Target, a serine/threonine protein kinase from Bacillales (possibly a single domain of it): MSQYKTCPGCGLRLPDRHLDAAERYRASGECRELYHELSAWLMMNQDLGFRAQHAVDAYGAQHSGGVTKNITTAFALIGLYLALEKGFSGRRVQQIHMELARMSIEWPSLEPPAANYAITVADVVRAEEGPAREEMLMEWARCAWDAWRERHDWVRSVCAAHLRLD

Starting minibinder, 71 residues: MFLFLSFDDPNSRVLERLIDFALSEFLYDVADDDDPDDIEKKPEKRARRFLEIFKKTGHDPKAAILEFLRR

In silico complex, binder last:
């Protein structure tokens, strides 16, 4: 008899196929499998502007806590901020992540929000391939970012302290 | 770009995009345990690993990507 499993990070419910939990994210194996399908699609298609970076950051922001490393959560939030508030391409976000990584900053533990996410990776994968899926990806990123509203000022301050964005 | 793949080759484009995507994931891994000098070398190591997988799949780009991502 088929049962459902709830992803511990994003709350996504999927049929339980008894996949092991993700090793690097607080996520069910079934949820991570959808994330990898999205990742493969982005890699197999022309991803101008490197929207794959926004997918990495949205996924990281929704799967914080537990086994997920502090830097993963911080970089996800910084990446979402740069994309959504500063309008940066995924390529520029990636370059900024590389710069921050070289600074040896000790990233704090950030409490995951108690959020019911309206959009998860499943919604992106279920969207029709092409522009519609790309638009859903950006809506997903906004959903993830909005859930972390209580940390927005912290993210802006961290970026101002360590980066020159102008 | 690697010498054995041309820019117009679909497999070359897949390799380039896989390296770019893996570089984003490298930032999540590298900053915790890796030597800072290794951050510059990881794209080459991941490219070599991808090419091994790609060969084992009989040059199937999607199968290689999914297998590469399983780690």
């Amino acid at each position: 008899m088929s049962q459902y499993k709830t992803c511990p990070g994003c709350g996504l419910r999927l049929p339980d196929r008894h996949l092991d939990a993700a090793e690097r994210y607080r996520a069910s194996g079934e949820c991570r499998e959808l994330y990898h399908e999205l990742s493969a699609w982005l890699m197999m298609n022309q991803d101008l502007g490197f929207r794959a970076q926004h997918a990495v950051d949205a996924y990281g922001a929704q799967h914080s806590g537990g086994v997920t490393k502090n830097i993963t959560t911080a970089f996800a939030l910084i990446g979402l901020y740069l994309a959504l508030e500063k309008g940066f391409s995924g390529r520029r976000v990636q370059q900024i992540h590389m710069e921050l990584a070289r600074m040896s900053i000790e990233w704090p533990s950030l409490e995951p929000p108690a959020a019911n996410y309206a959009i998860t990776v499943a919604d992106v994968v279920r969207a029709e391939e092409g522009p519609a899926r790309e638009e859903m990806l950006m809506e997903w990123a906004r959903c993830a970012w909005d859930a972390w509203r209580e940390r927005h000022d912290w993210v802006r301050s961290v970026c101002a302290a360590h980066l020159r964005l102008d | 770009m690697f010498l054995f793949l041309s820019f117009d080759d679909p497999n070359s484009r897949v390799l380039e995009r896989l390296i770019d995507f893996a570089l984003s994931e490298f930032l999540y891994d590298v900053a915790d345990d890796d030597d800072p000098d290794d951050i510059e070398k990881k794209p080459e190591k991941r490219a070599r690993r991808f090419l091994e997988i790609f060969k084992k799949t009989g040059h199937d780009p999607k199968a290689a990507i999914l297998e590469f991502l399983r780690r």

The site was largely helical. It offered nonpolar side chains, among them the target's M43, M44, F50, V56, F75 and M98, interspersed with polar and charged ones such as R24, E37, Q53, R91 and Q94. The binder's first helix lay along it, with F21 against the target's M43 and V56, while the third helix met the target between H36 and M44. All structures and binding effects described here were predicted by computation, and none was measured.

## Design 1: R17A, Y28L

With R17A and Y28L, the modelled interaction stayed about the same. Alanine at binder position 17 gave up arginine's hydrogen bonds to the backbone of the target's M43 and N45, but still touched M43. Leucine at 28 lost the hydrogen bond to the target's D57, kept the packing against V56, T72 and F75, and made backbone hydrogen bonds with T72. The lost bonds may have been dispensable or compensated. The starting design remained the parent sequence.

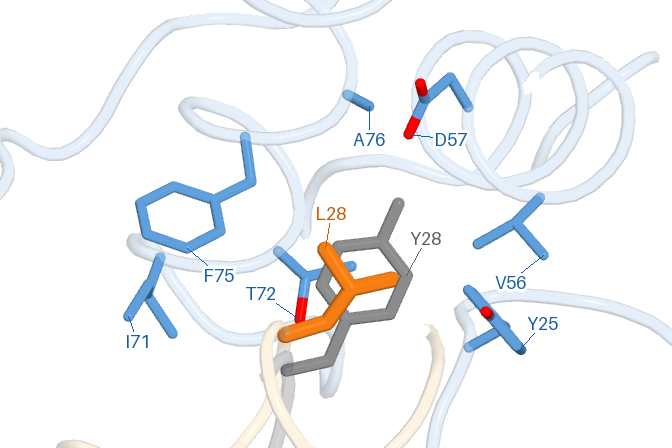
Y28L near the target's V56, D57, T72 and F75, with the old side chain gray, the new one orange and target residues blue. Each close-up shows one of several predicted models, with close polar atoms joined by dashes; the text goes by what most predictions agree on, which may be fewer bonds.

## Design 2: R17K, L23V, D32T, L66I

R17K, L23V, D32T and L66I made the modelled interaction much weaker, and no reliable complex emerged. In the parent sequence, the binder's L23 had lain against the target's Q94 and M98, L66 had touched its H36, and D32 had paired with its K69. The edits removed that charge, shortened R17 and put β-branched residues, which suit helices less well, in place of leucines. Any could have been responsible, and none was kept.

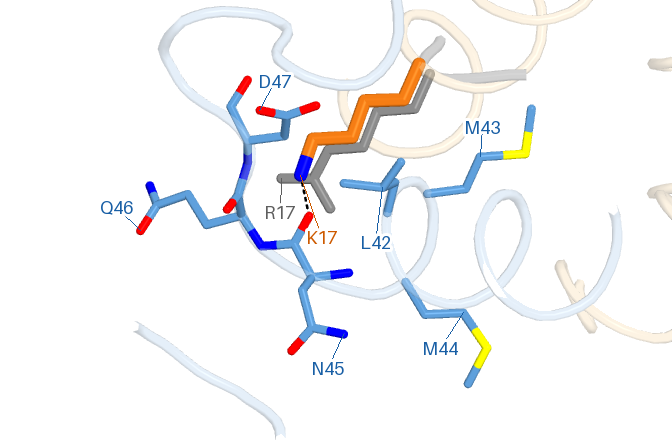
R17K beside the target's M43, N45 and Q46.

## Design 3: V30M, A31G

The loop edits V30M and A31G strengthened the modelled interaction. Methionine grazed the target's I71 and A101, where valine had made no lasting contact, and glycine lost alanine's faint touch on I71. Elsewhere, the binder's Y28 gained hydrogen bonds to the backbone of the target's V56 and D57. A more flexible loop may have let the first helix settle, though the edits were not separated. This design became the parent sequence.

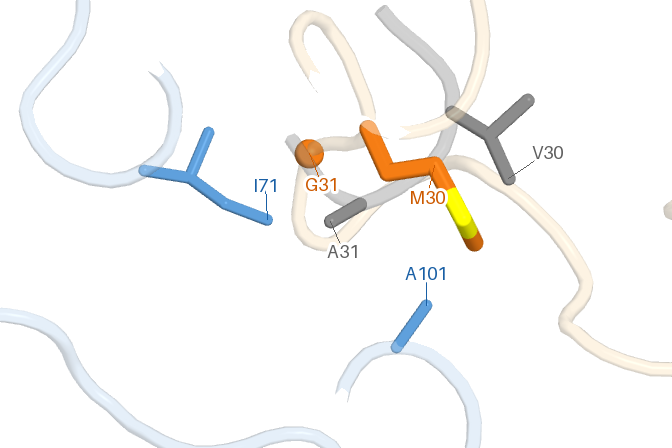
V30M and A31G near the target's I71 and A101.

## Design 4: D29E, L66E

After D29E and L66E, the modelled interaction was far weaker, with no dependable placement of the binder. Its D29 had formed a salt bridge with the target's K69, and its L66 had rested on the target's H36 and A40. The first edit preserved a charge, whereas the second put one into a nonpolar contact, making it the likelier culprit. Both were dropped.

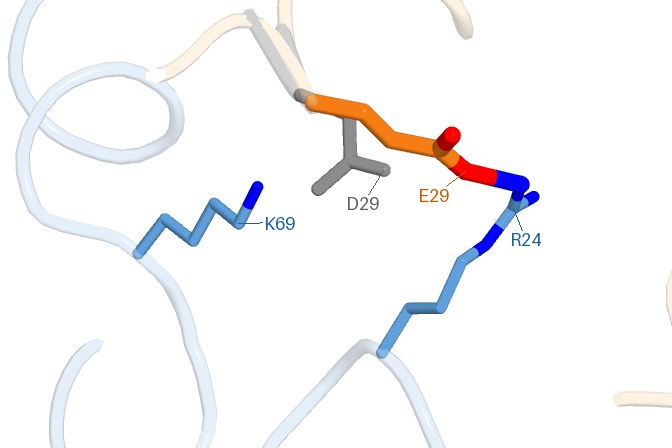
D29E with the target's R24 and K69.

## Design 5: F21W, E25A, I65L, L66T

Combining F21W, E25A, I65L and L66T greatly weakened the modelled interaction and left the binding mode uncertain. The binder's F21 had nestled among the target's Y35, S39, M43 and V56, where tryptophan may have been too large. Alanine could not replace E25's salt bridge to the target's R24, and the other edits reshaped the third helix where it met the target's A40. The parent sequence stood.

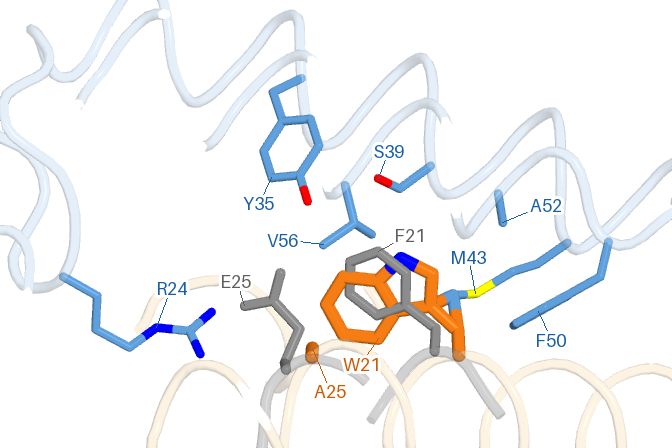
F21W and E25A among the target's R24, Y35, S39, M43 and V56.

## Design 6: F21L, K62N

The modelled interaction became much weaker with F21L and K62N, and the complex could not be predicted with confidence. Leucine offered less surface than phenylalanine to the target's M43 and V56. Asparagine lacked the charge and reach with which the binder's K62 had paired with the target's E37 and lain against M44. Either loss might have sufficed, and neither edit was retained.

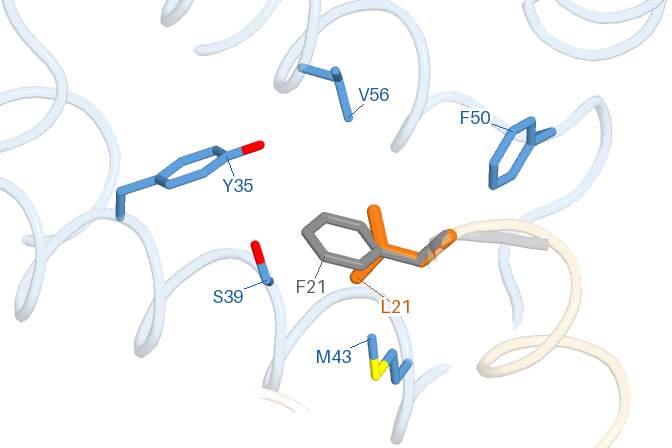
F21L facing the target's Y35, S39, M43 and V56.

## Design 7: E25N, D37P

E25N with D37P gave a weaker modelled interaction. The binder's E25 had formed a salt bridge with the target's R24 and hydrogen bonds with its Y25 and Y35; the shorter, neutral asparagine only brushed V56. Binder position 37 stayed marginal, near the target's R102, although proline could have disturbed the second helix. Loss of the polar network was a plausible cause. The parent sequence was unchanged.

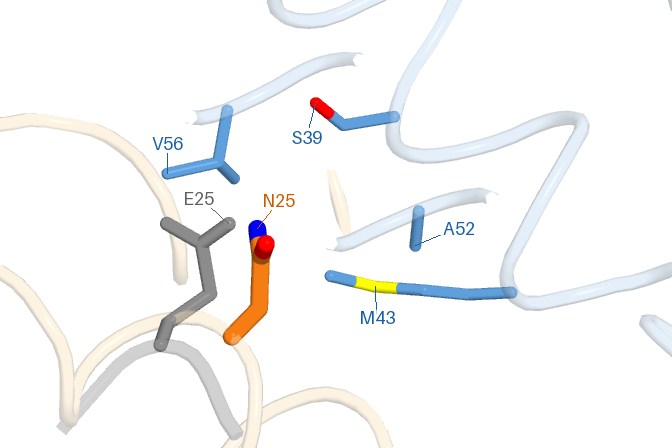
E25N near the target's S39, M43, A52 and V56, with the old binder overlaid on the new pose.

## Design 8: E25K, L69I

The pair E25K and L69I left the modelled interaction far weaker, without a trustworthy pose. Lysine put a positive charge where glutamate had paired with the target's R24, so repulsion was a reasonable suspicion. Isoleucine also changed the shape of a binder side chain that had fitted against the target's H36 and M43. Both edits were set aside.

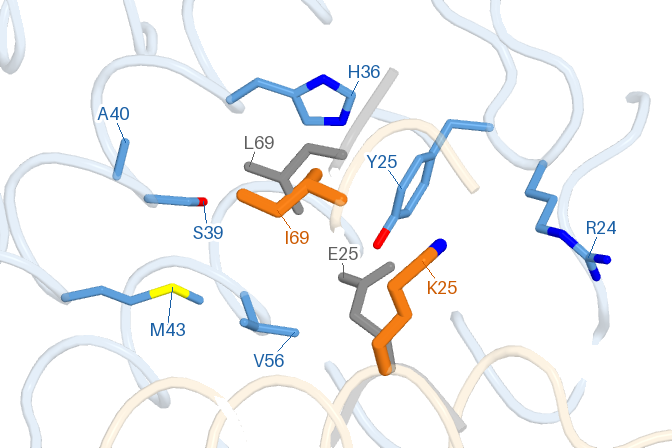
L69I and E25K with the target's R24, Y25, H36 and M43.

## Design 9: L23F, E25A, L27Y, K62E

L23F, E25A, L27Y and K62E together weakened the modelled interaction sharply, and no convincing complex formed. Aromatic rings replaced the binder leucines that had flanked the target's M98, perhaps crowding it. The salt bridge to the target's R24 was again removed, and an acid replaced the partner of its E37. With so many liabilities, none could be singled out, and no edit went forward.

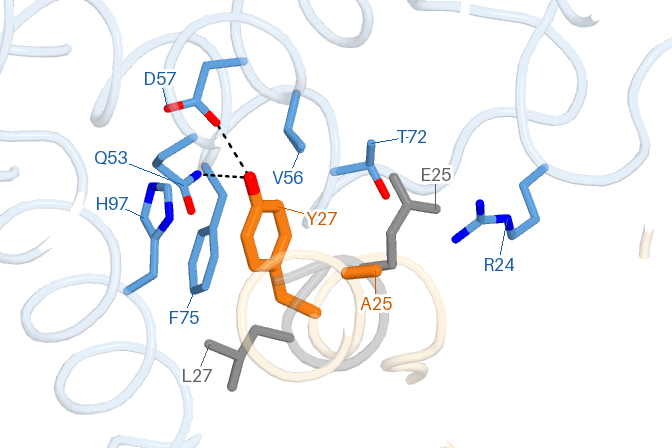
L27Y and E25A near the target's R24, V56, F75 and H97.

## Design 10: L23Y, E25R

A weaker modelled interaction followed L23Y and E25R. Tyrosine lost the hold that leucine had had on the target's Q94 and M98. Arginine abandoned the network around the target's R24 and merely grazed Q94, while the binder's R17 lost its packing against the target's M43. The first helix seemed less well seated, and the parent sequence was retained.

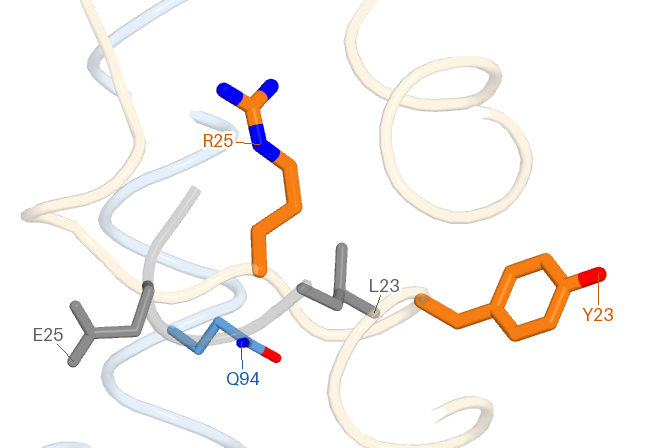
E25R and L23Y with the target's Q94, the old binder being superimposed on the new pose.

## Design 11: Y28Q

The single edit Y28Q made the modelled interaction much stronger. Glutamine gave up tyrosine's packing against the target's V56, T72 and A76, but kept a hydrogen bond to D57, stayed against F75 and bonded backbone to backbone with T72. A slim, polar side chain may have suited this partly polar spot better than a bulky ring. That would fit the lack of gain from nonpolar leucine in design 1, although the contacts did not fully explain so large an effect. The edit entered the parent sequence.

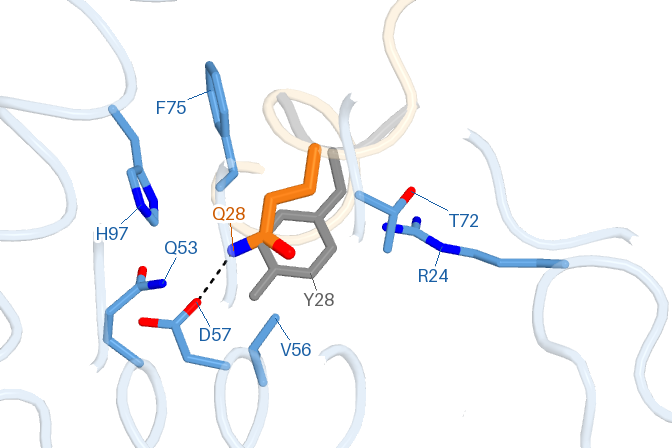
Y28Q among the target's V56, D57, T72 and F75.

## Design 12: S24D, L27E

With S24D and L27E, the modelled interaction was much weaker and the binder's position unresolved. Its small S24 had hydrogen-bonded to the target's Q53 and Q94, and its L27 had leaned on the target's H97 and M98. Burying acids here probably cost hydration without supplying good charge partners. Neither edit was adopted.

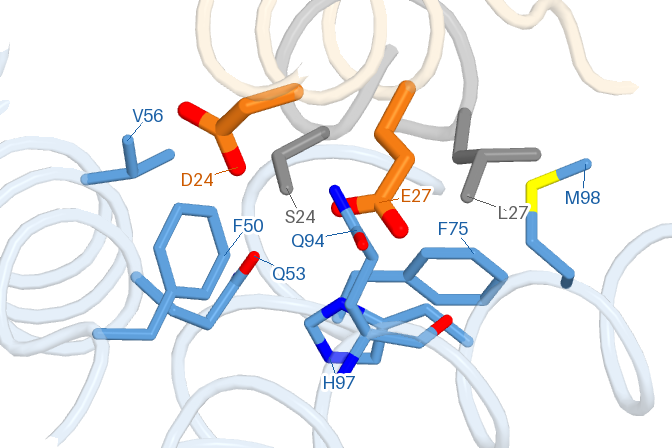
L27E and S24D near the target's Q53, Q94, H97 and M98.

## Design 13: L18Y

L18Y alone weakened the modelled interaction greatly. Tyrosine touched the target's M43 just as leucine had, and the only contact lost was the packing of the binder's E25 against the target's R24. This did little to explain the result, though the larger ring may have fitted poorly. Leucine stayed in the parent sequence.

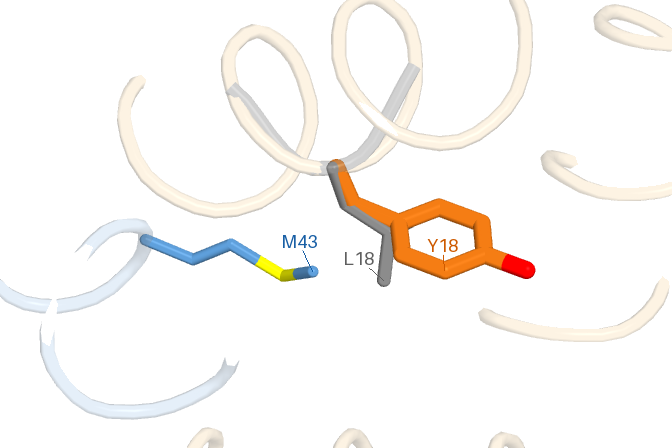
L18Y against the target's M43.

## Design 14: R17Y, L23S

The edits R17Y and L23S produced a weaker modelled interaction. Tyrosine spread across the target's M43, Q46 and D47, but lacked arginine's hydrogen bonds to the target backbone. Serine scarcely reached the target's Q94, against which leucine had rested. Since design 1 had tolerated losing those hydrogen bonds, the ring's bulk or the missing leucine seemed the likelier cause. Both edits were discarded.

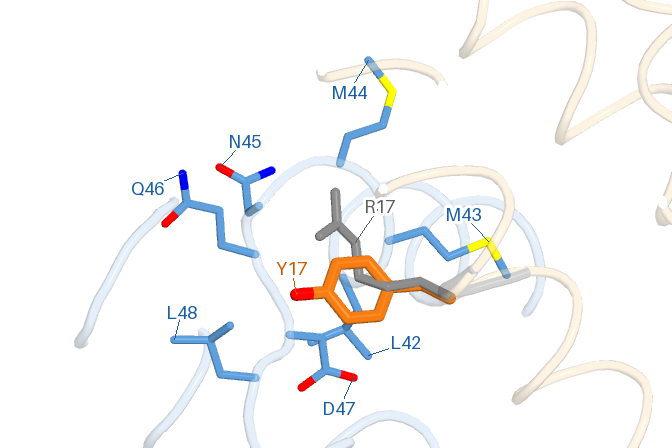
R17Y beside the target's M43, N45, Q46 and D47.

## Design 15: R17W, L18V, F21I, K62L

Under R17W, L18V, F21I and K62L, the modelled interaction grew far weaker. Tryptophan reached the target's Q46, D47 and F50, and valine still met M43. Isoleucine, however, lost phenylalanine's contacts with the target's Y35, S39 and V56, lying toward F50 and A52 instead, and L62 lost the salt bridge to the target's E37. The new surface contact evidently did not offset the other changes, and the parent sequence stood.

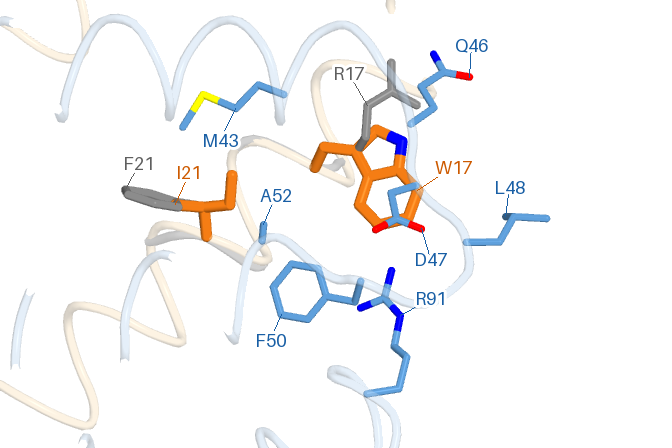
R17W and F21I near the target's M43, Q46, D47, F50 and A52.

## Design 16: P10Y, N11L, R17A, P61H

P10Y, N11L, R17A and P61H yielded a stronger modelled interaction. Tyrosine formed a hydrogen bond to the backbone of the target's M44, where proline had made no lasting contact. Position 11 stayed off the interface, A17 kept only its contact with the target's M43, and H61 touched M44 more lightly than proline had. The binder's Q28 exchanged the target's D57 for Y25 as a hydrogen-bond partner, while E25 lost its bonds to the target's Y25 and Y35. The new bond to M44 or the removal of helical prolines may have helped, but no edit was isolated. All four joined the parent sequence.

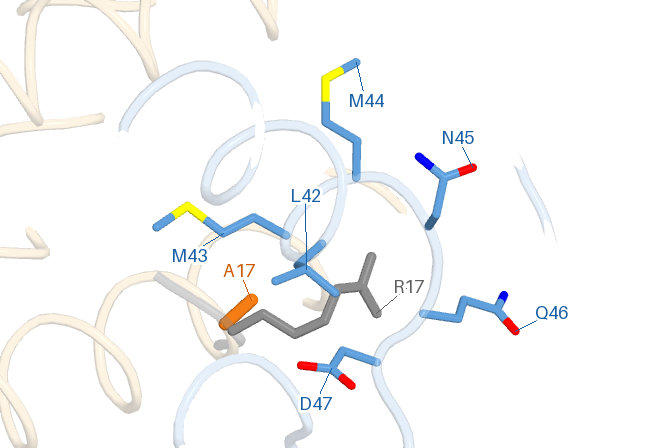
R17A next to the target's M43, N45 and Q46.

## Design 17: K62L

On its own, K62L made the modelled interaction much weaker. Lysine had paired with the target's E37 and lain against M44; leucine held neither, and the binder moved on the target. The long, charged side chain apparently anchored the third helix, which may also have contributed to the outcomes of designs 6, 9 and 15. Lysine was kept.

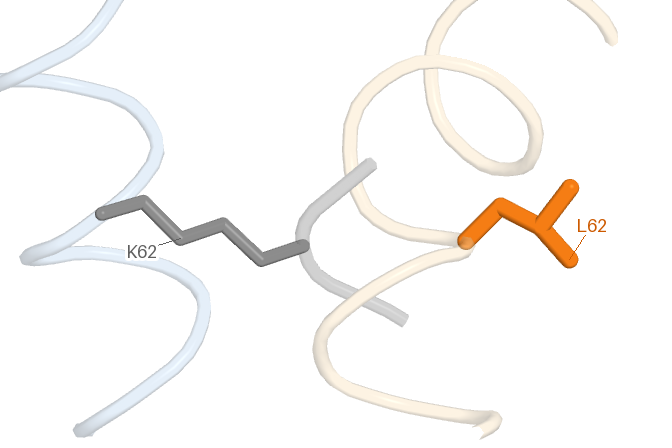
K62L, with the old binder overlaid on the new pose and no target residue near enough to be drawn.

## Design 18: R13Q, D29N

R13Q and D29N left the modelled interaction essentially unchanged. Glutamine settled against the target's Q46, which arginine had only brushed. Asparagine lost aspartate's salt bridges to the target's R24 and K69 but retained the backbone hydrogen bond to K69. Those charge pairs appeared either to contribute little or to be offset by the new contact. The parent sequence was not replaced.

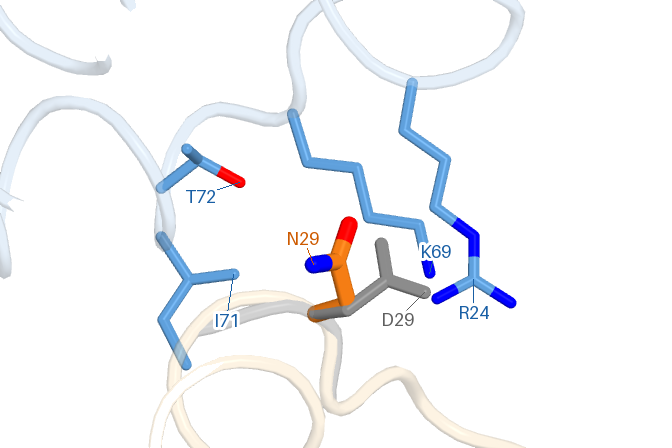
D29N near the target's R24, K69, I71 and T72.

## What the predictions favored

Design 16 was the best overall, with a confidently predicted interface and a far stronger modelled interaction than the start. It carried P10Y, N11L, R17A, Y28Q, V30M, A31G and P61H.

Its sequence: MFLFLSFDDYLSRVLEALIDFALSEFLQDMGDDDDPDDIEKKPEKRARRFLEIFKKTGHDHKAAILEFLRR

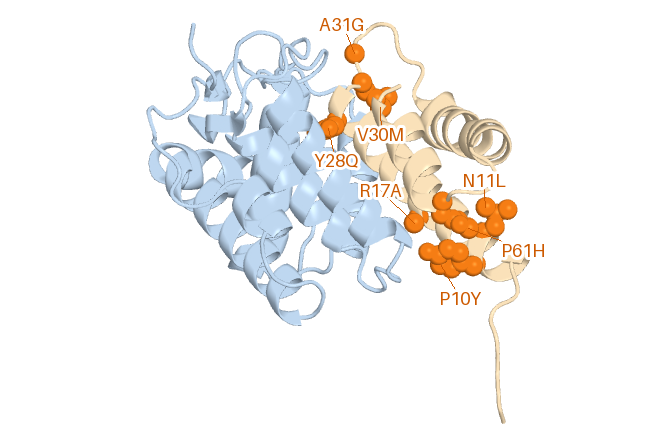
The whole final complex, with the target pale blue, the binder pale orange and side chains that differ from the start as orange spheres.

The clearest preferences came from single edits. The predictions favored glutamine over tyrosine at binder position 28, beside the target's T72 and F75; leucine over tyrosine at 18, against its M43; and lysine over leucine at 62, opposite its E37.

Combined edits suggested the rest. On the first helix, the models favored phenylalanine at 21 against the target's M43 and V56, leucines at 23 and 27 along its Q94, H97 and M98, a small polar residue at 24 by its Q53, and glutamate at 25 facing its R24. On the third helix, the binder's I65, L66 and L69 supplied nonpolar cover from the target's H36 to M44. Alanine sufficed at binder position 17, and the charge at 29 seemed dispensable. The predictions argued against bulkier rings in the binder's leucine positions, acids in nonpolar contacts, and removing or reversing the charges at binder positions 25 and 62.